# Side-chain swaps in a minibinder for a Streptomyces XRE family regulator

The target is an XRE family transcriptional regulator from Streptomyces.

Target sequence: MRPKYPKHRLVSPDLLKLLMKRTGTGREVSVRDLADIVGVPHQTIGHLTAGTRIDVDGGLAHRIAAAIGVDDAILWIPVQRAGLMLLGAAADDRTTADPQATVA

Starting binder: SKKEKLEKQLVLLFVMLLYAMEAEKKGVSKKDTEEMQESVVDVHFAYRRGDLKKFMKKEYKRVEKIVKKVPKLKSILKVVKKIYKKVMQ

Modelled complex:
Amino acid sequence: MRPKYPKHRLVSPDLLKLLMKRTGTGREVSVRDLADIVGVPHQTIGHLTAGTRIDVDGGLAHRIAAAIGVDDAILWIPVQRAGLMLLGAAADDRTTADPQATVA
Amino acid sequence: SKKEKLEKQLVLLFVMLLYAMEAEKKGVSKKDTEEMQESVVDVHFAYRRGDLKKFMKKEYKRVEKIVKKVPKLKSILKVVKKIYKKVMQ
């Protein structure tokens, strides 16, 4: 069985909570509001804000970012590419021989 | 565009700094983490508005002050500084 999207990891539960107050649309969204918008049980969002379950399907990750009105990349790192995203940014500047390039 | 790519890269580097700070368990205060979260939000929306350069000098200084307290992030901060200078030139 093939998933619709690869798993995405929440960058920061506290950033998510902050963005729920300072949305890209200018309107606060509660845990319940966000859950209703994206079509999941509210405890799914609760786990994200609490940091207890922070990996979700990429489709859900996108819907959460869209509902908040922000780019996916501020909230989510694709789990397979978390370290590569850091390496990709550093490698494009070839003058940054960062020994910590493997940090996720 | 080349400029837009650099600006997006800088915003993503701020997110990466926050991610790394959040991974540190000791030596990072809640206040500093909250200020970093605020800075990430501010730079993201400034980028979305097309105003990143206007606000980035202030935001970079805020982030540099916070991140310098975390020795493990020194190498990441060095990369951030380099991209910041390219964006601001």

However plausible they look, all the structures and binding effects here are computed predictions, not measurements.

## Helix 1 near the target's V11

The first mutant, Y19D+V79D, is a better predicted binder than the starting design. On binder helix 1, Y19 lies against the target's V11 and I77. D19 gives up V11, keeps I77 and forms a salt bridge with the target's R9. On helix 4, V79 only grazes the target's T96, whereas D79 rests on its A90. The new charge pair is a tempting explanation, but the swaps come together and the binder also moves, so neither can take the credit. This mutant becomes the template, the best design so far, on which new swaps are made.

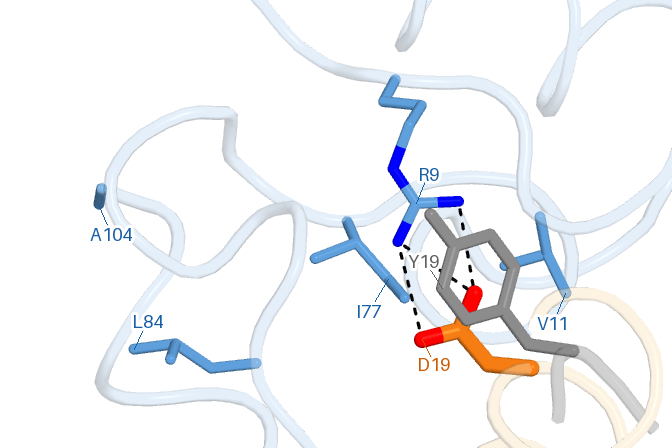
Y19D, with the old side chain gray, the new one orange, and target residues including R9, V11 and I77 blue. Here and below, any dashes link polar atoms that lie close in one sampled model; the text goes by what most predictions agree on, which may be fewer bonds.

## Helix 2 against the target's L18, L19 and R22

V41T is predicted to be strongly deleterious. In the template, the binder's V41 sits against the target's L18, L19 and R22, and with threonine there the binder has no reliable placement. The two side chains have almost the same shape, so the likely cost is chemical: a hydroxyl replaces a methyl beside leucine side chains that cannot hydrogen-bond to it.

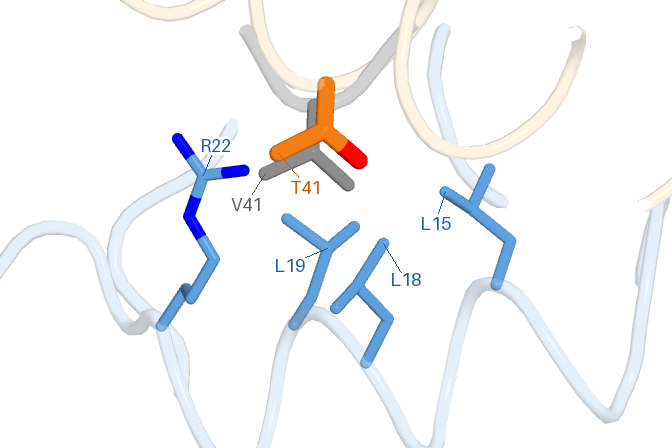
V41T with the target's L15, L18, L19 and R22.

L13F+F45I brings a large predicted loss. The binder's L13, on helix 1, touches the target's A89, while F45, on helix 2, spreads across its L19, R22, T23, G24 and V70. No convincing complex emerges for the mutant. Isoleucine probably cannot cover what the flat ring does, although added bulk at position 13 may also contribute.

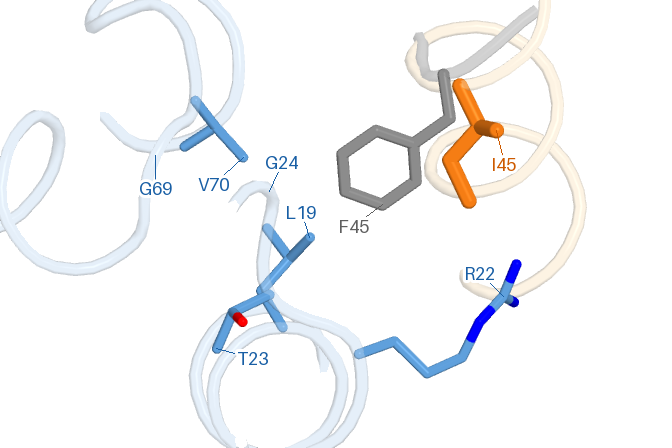
F45I laid onto the template's pose, with target residues including L19, R22, G24 and V70.

With E38R, the design is a much poorer predicted binder. E38 on helix 2 leans on the target's L18 and forms a salt bridge with its R22, and the mutant cannot be placed with confidence. Reversing the charge presumably removes that attraction and sets one arginine against another.

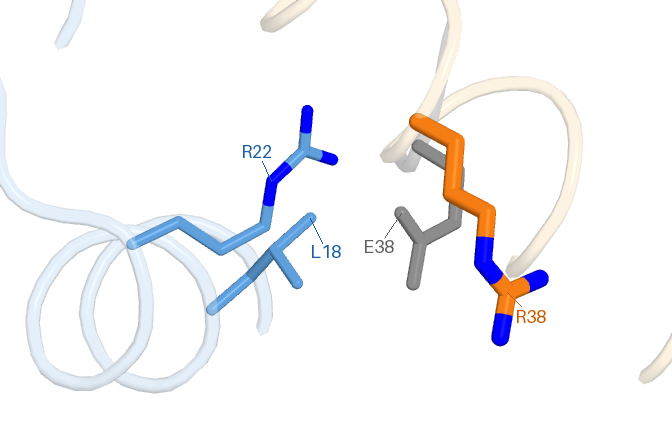
E38R beside the target's L18 and R22.

## Along helix 1

K8H+L13I is predicted to be very harmful. The binder's K8 brushes the target's P99 and Q100, and L13 rests on its A89. In the mutant the binder shifts, and neither new side chain holds a lasting contact. Such light contacts do not readily explain so large an effect.

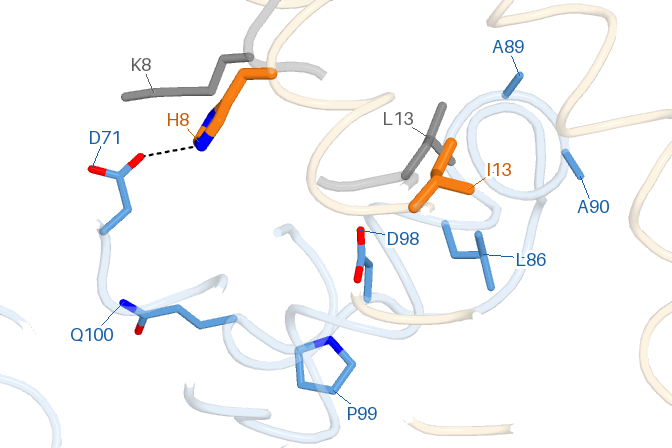
K8H+L13I with target residues including A89, P99 and Q100.

L12F+E38I gives a large predicted loss. In the template, the binder's L12 meets the target's A73, but the mutant has no dependable binding mode. Isoleucine at position 38 could in principle lie against the target's L18, yet it cannot pair with R22. That fits the E38R result, though the larger ring at position 12 may share the blame.

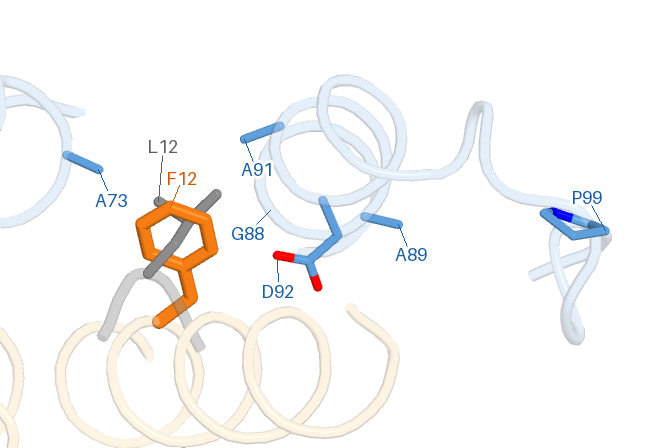
L12F with target residues including A73, G88 and A89.

D19G is predicted to be highly deleterious. The binder's D19 pairs with the target's R9 and touches its I77, whereas glycine only skims its V11. As the binder repositions, its M16 picks up the target's M85 and its L18 loses the target's V11. Glycine removes the whole side chain and tends to destabilize helices, so this result need not mean that the charge is essential.

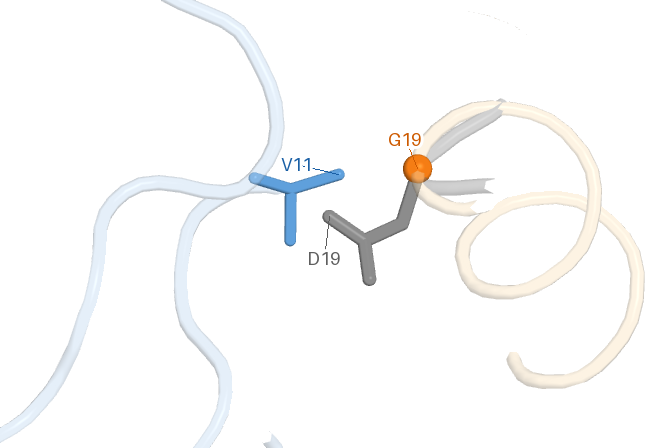
D19G near the target's V11, with the old binder laid onto the new pose.

## Around the target's V70, D71 and A73

K8R is predicted to be neutral. The binder trades the lysine's glancing contact with the target's P99 and Q100 for a salt bridge to its D71, while binder Q37 loses touch with the target's D14. The changes may offset each other, or the new bridge may simply add little. The template keeps K8.

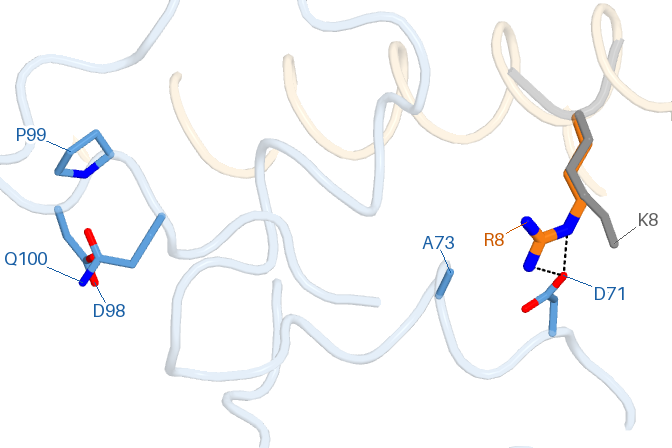
K8R with target residues including D71, P99 and Q100.

F45N makes a far poorer predicted binder. The ring's broad contact with the target's L19, R22, T23, G24 and V70 gives way to a complex too uncertain to interpret. This swap isolates position 45, and it suggests that a small polar amide cannot replace a large nonpolar surface there.

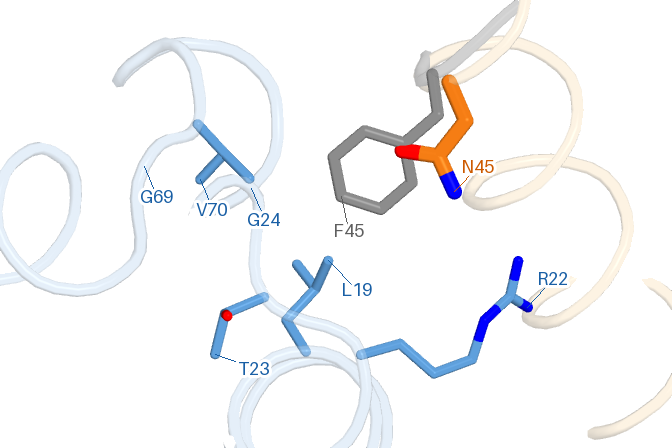
F45N laid onto the template's pose, with target residues including L19, T23 and V70.

For R48M+I83F, the predicted loss is large. R48 on helix 2 hydrogen-bonds to the backbone of the target's G69 and forms a salt bridge with its D71. Methionine does neither, and lies against the target's V70 in a shifted complex. Binder position 83, on helix 4, has no persistent target contact before or after. The lost polar interactions are the likelier cause, though F83 could disturb the binder's own fold.

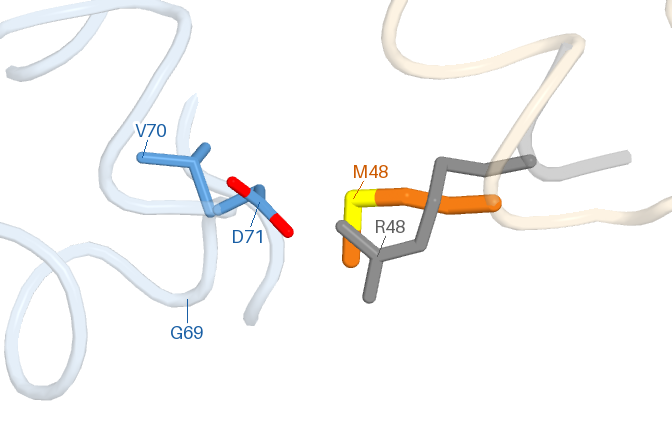
R48M beside the target's G69, V70 and D71.

## The target's C-terminal stretch

L12Y+M16E is predicted to be harmful, though less severely. On helix 1, Y12 keeps the leucine's contact with the target's A73. M16 rests on the target's L86, but E16 finds no regular partner, and the binder moves. A carboxylate is a poor match for leucine, which may explain the result, but the tyrosine cannot be cleared.

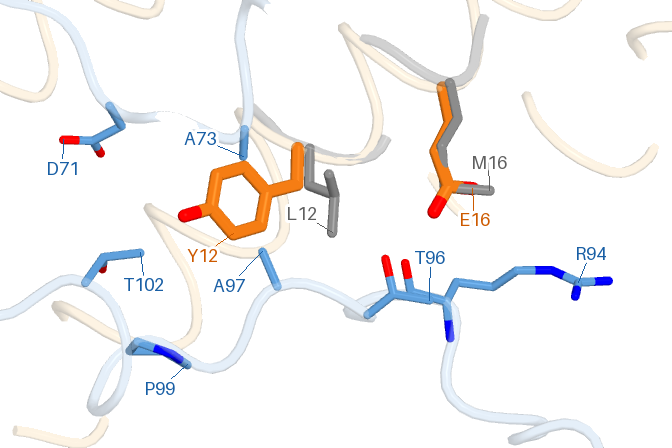
L12Y+M16E with target residues including D71, A73 and R94.

Q9A+F45I is a much poorer predicted binder. Q9 on helix 1 touches the target's A89 and hydrogen-bonds to its backbone, a bond that alanine's methyl cannot make. As with the earlier F45I mutant, no trustworthy placement emerges. Together with F45N, this points toward the missing ring, without excluding a cost from Q9A.

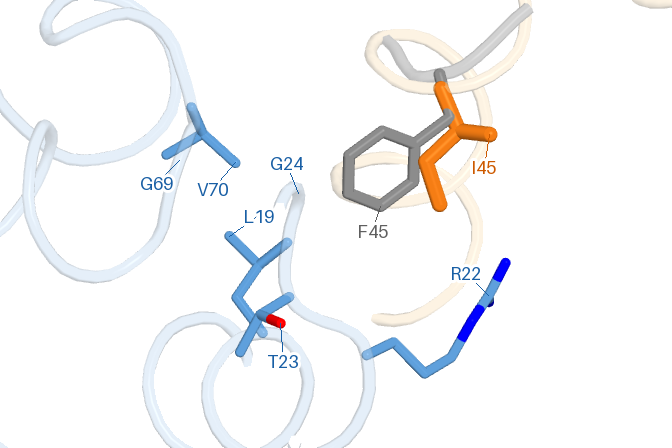
F45I laid onto the template's pose, with target residues including L19, G24 and V70.

S75K is predicted to be harmless, with no gain either. Neither side chain at this helix 4 position engages the target consistently. The binder does shift, and its R48 loses the salt bridge to the target's D71, which hints that this bridge alone is not decisive. The template retains S75.

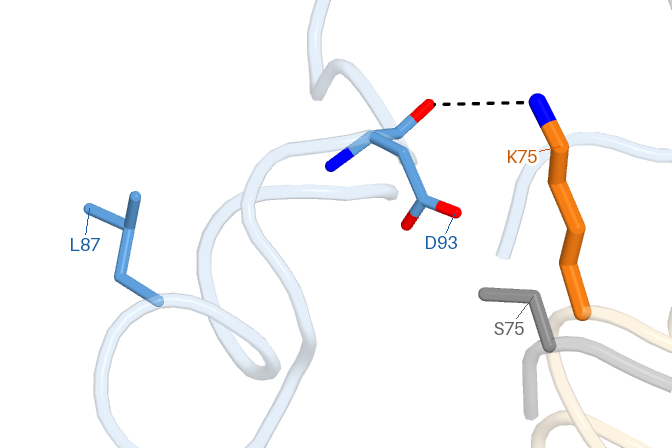
S75K with the target's L87 and D93.

Q9N+E38A is predicted to be strongly deleterious. Asparagine shortens the binder side chain that reaches the backbone of the target's A89, and alanine removes the acid that pairs with its R22. The mutant's placement is too uncertain to assign new contacts. The swaps cannot be separated, but every mutant lacking E38 fares badly.

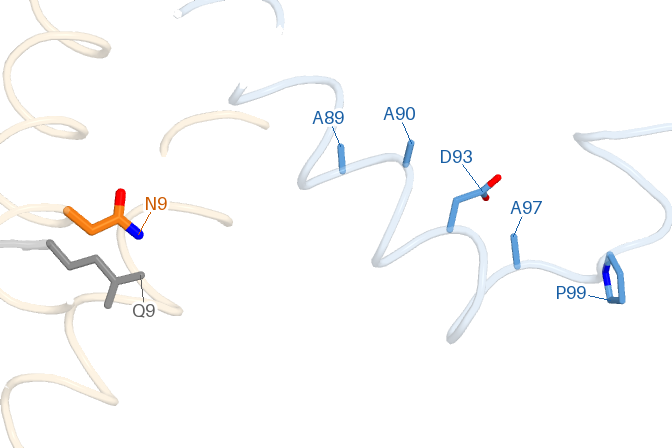
Q9N with target residues including A89, A90 and D93.

## The target's surface from V11 to R22

Q37R is predicted to be beneficial. Q37 on helix 2 simply rests against the target's D14. Arginine keeps that contact, adds a salt bridge to the same aspartate and reaches the target's L15. Elsewhere, the binder's R48 gains contact with the target's V70. A long aliphatic stem with a positive tip seems well suited to an acid beside a leucine. Q37R joins the template.

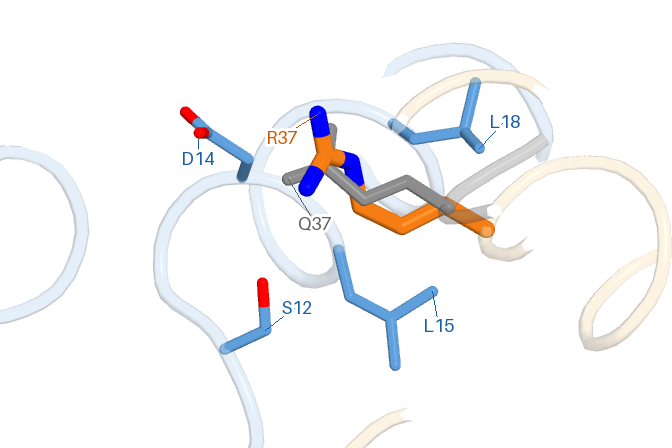
Q37R with the target's S12, D14, L15 and L18.

M16Q+D19V yields a predicted gain. M16 has no stable target contact in the current template, while Q16 lightly brushes the target's M85, A89 and V103. V19 exchanges the aspartate's contacts with the target's R9 and I77 for nonpolar packing against its V11.

The binder also resettles. Its R37 reaches the target's L18, its V40 moves from the target's I74 to L15, and its V15 leaves the target's V11. Binder E22 stops packing against the target's S12 and comes close to the like-charged D14. No single change can be credited, but the bridge to R9 appears dispensable here. Both swaps enter the template.

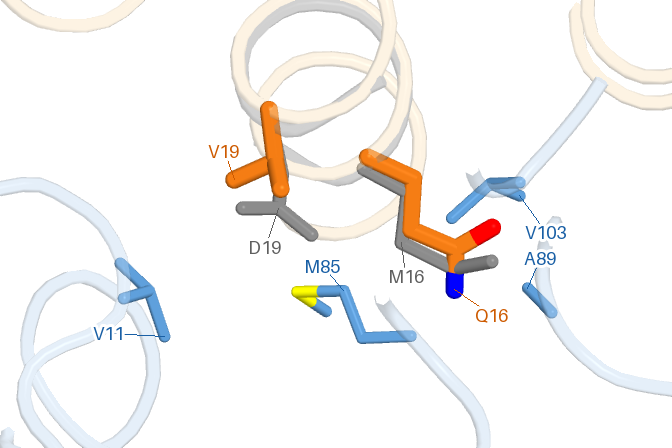
M16Q+D19V with the target's V11, M85, A89 and V103, the old binder laid onto the new pose.

D42Q is predicted to be very harmful. D42 on helix 2 forms a salt bridge with the target's R22, whereas glutamine keeps no steady hold on the target. The binder shifts, and its V41 and F45 both lose contact with R22. The aspartate may therefore help to position that arginine where the nonpolar side chains can pack against it. The template keeps D42.

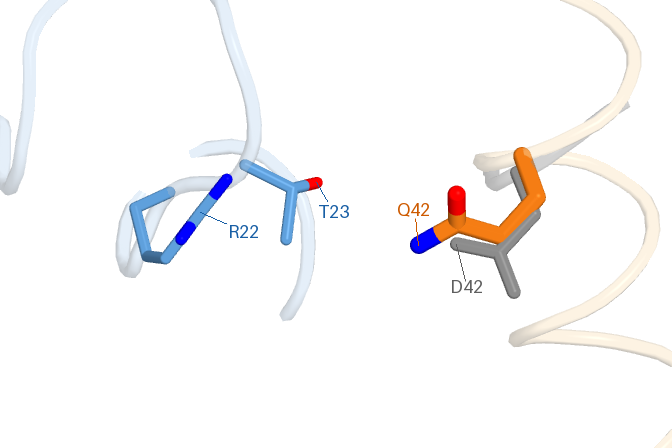
D42Q beside the target's R22 and T23.

## The whole interface

The best design carries M16Q+Y19V+Q37R+V79D relative to the start. It is a far better predicted binder, and its interface is modelled with confidence.

Final binder: SKKEKLEKQLVLLFVQLLVAMEAEKKGVSKKDTEEMRESVVDVHFAYRRGDLKKFMKKEYKRVEKIVKKVPKLKSILKDVKKIYKKVMQ

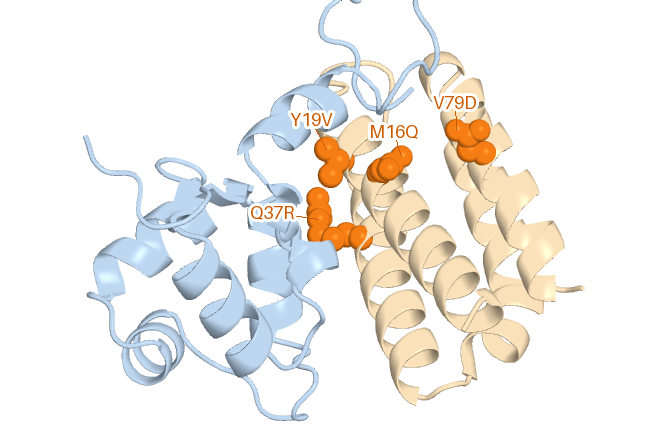
The whole final complex, with the target pale blue, the binder pale orange and side chains that differ from the start as orange spheres.

The predictions favor a binder whose helix 2 combines a nonpolar center with matched charges around it. They call for a nonpolar V41 against the target's L18 and L19, and an aromatic F45 spanning its L19 and V70. They favor acids at binder positions 38 and 42 to meet the target's R22, and arginine at 37 for its D14. Arginine at 48, reaching the target's G69 and D71, also looks preferable, though no mutant changes it alone. The binder's H44 lies against the target's V70, D71 and I74 but is untested.

On helix 1, L12, V15, L18 and V19 meet the target's A73, I74, L15 and V11, respectively. Binder position 19 appears to accept aspartate or valine but not glycine, and the single swaps at positions 8 and 75 make little predicted difference. Above all, the predictions argue against putting polar groups at binder positions 41 and 45, giving up the ring at 45, and neutralizing or reversing the acids that face the target's R22.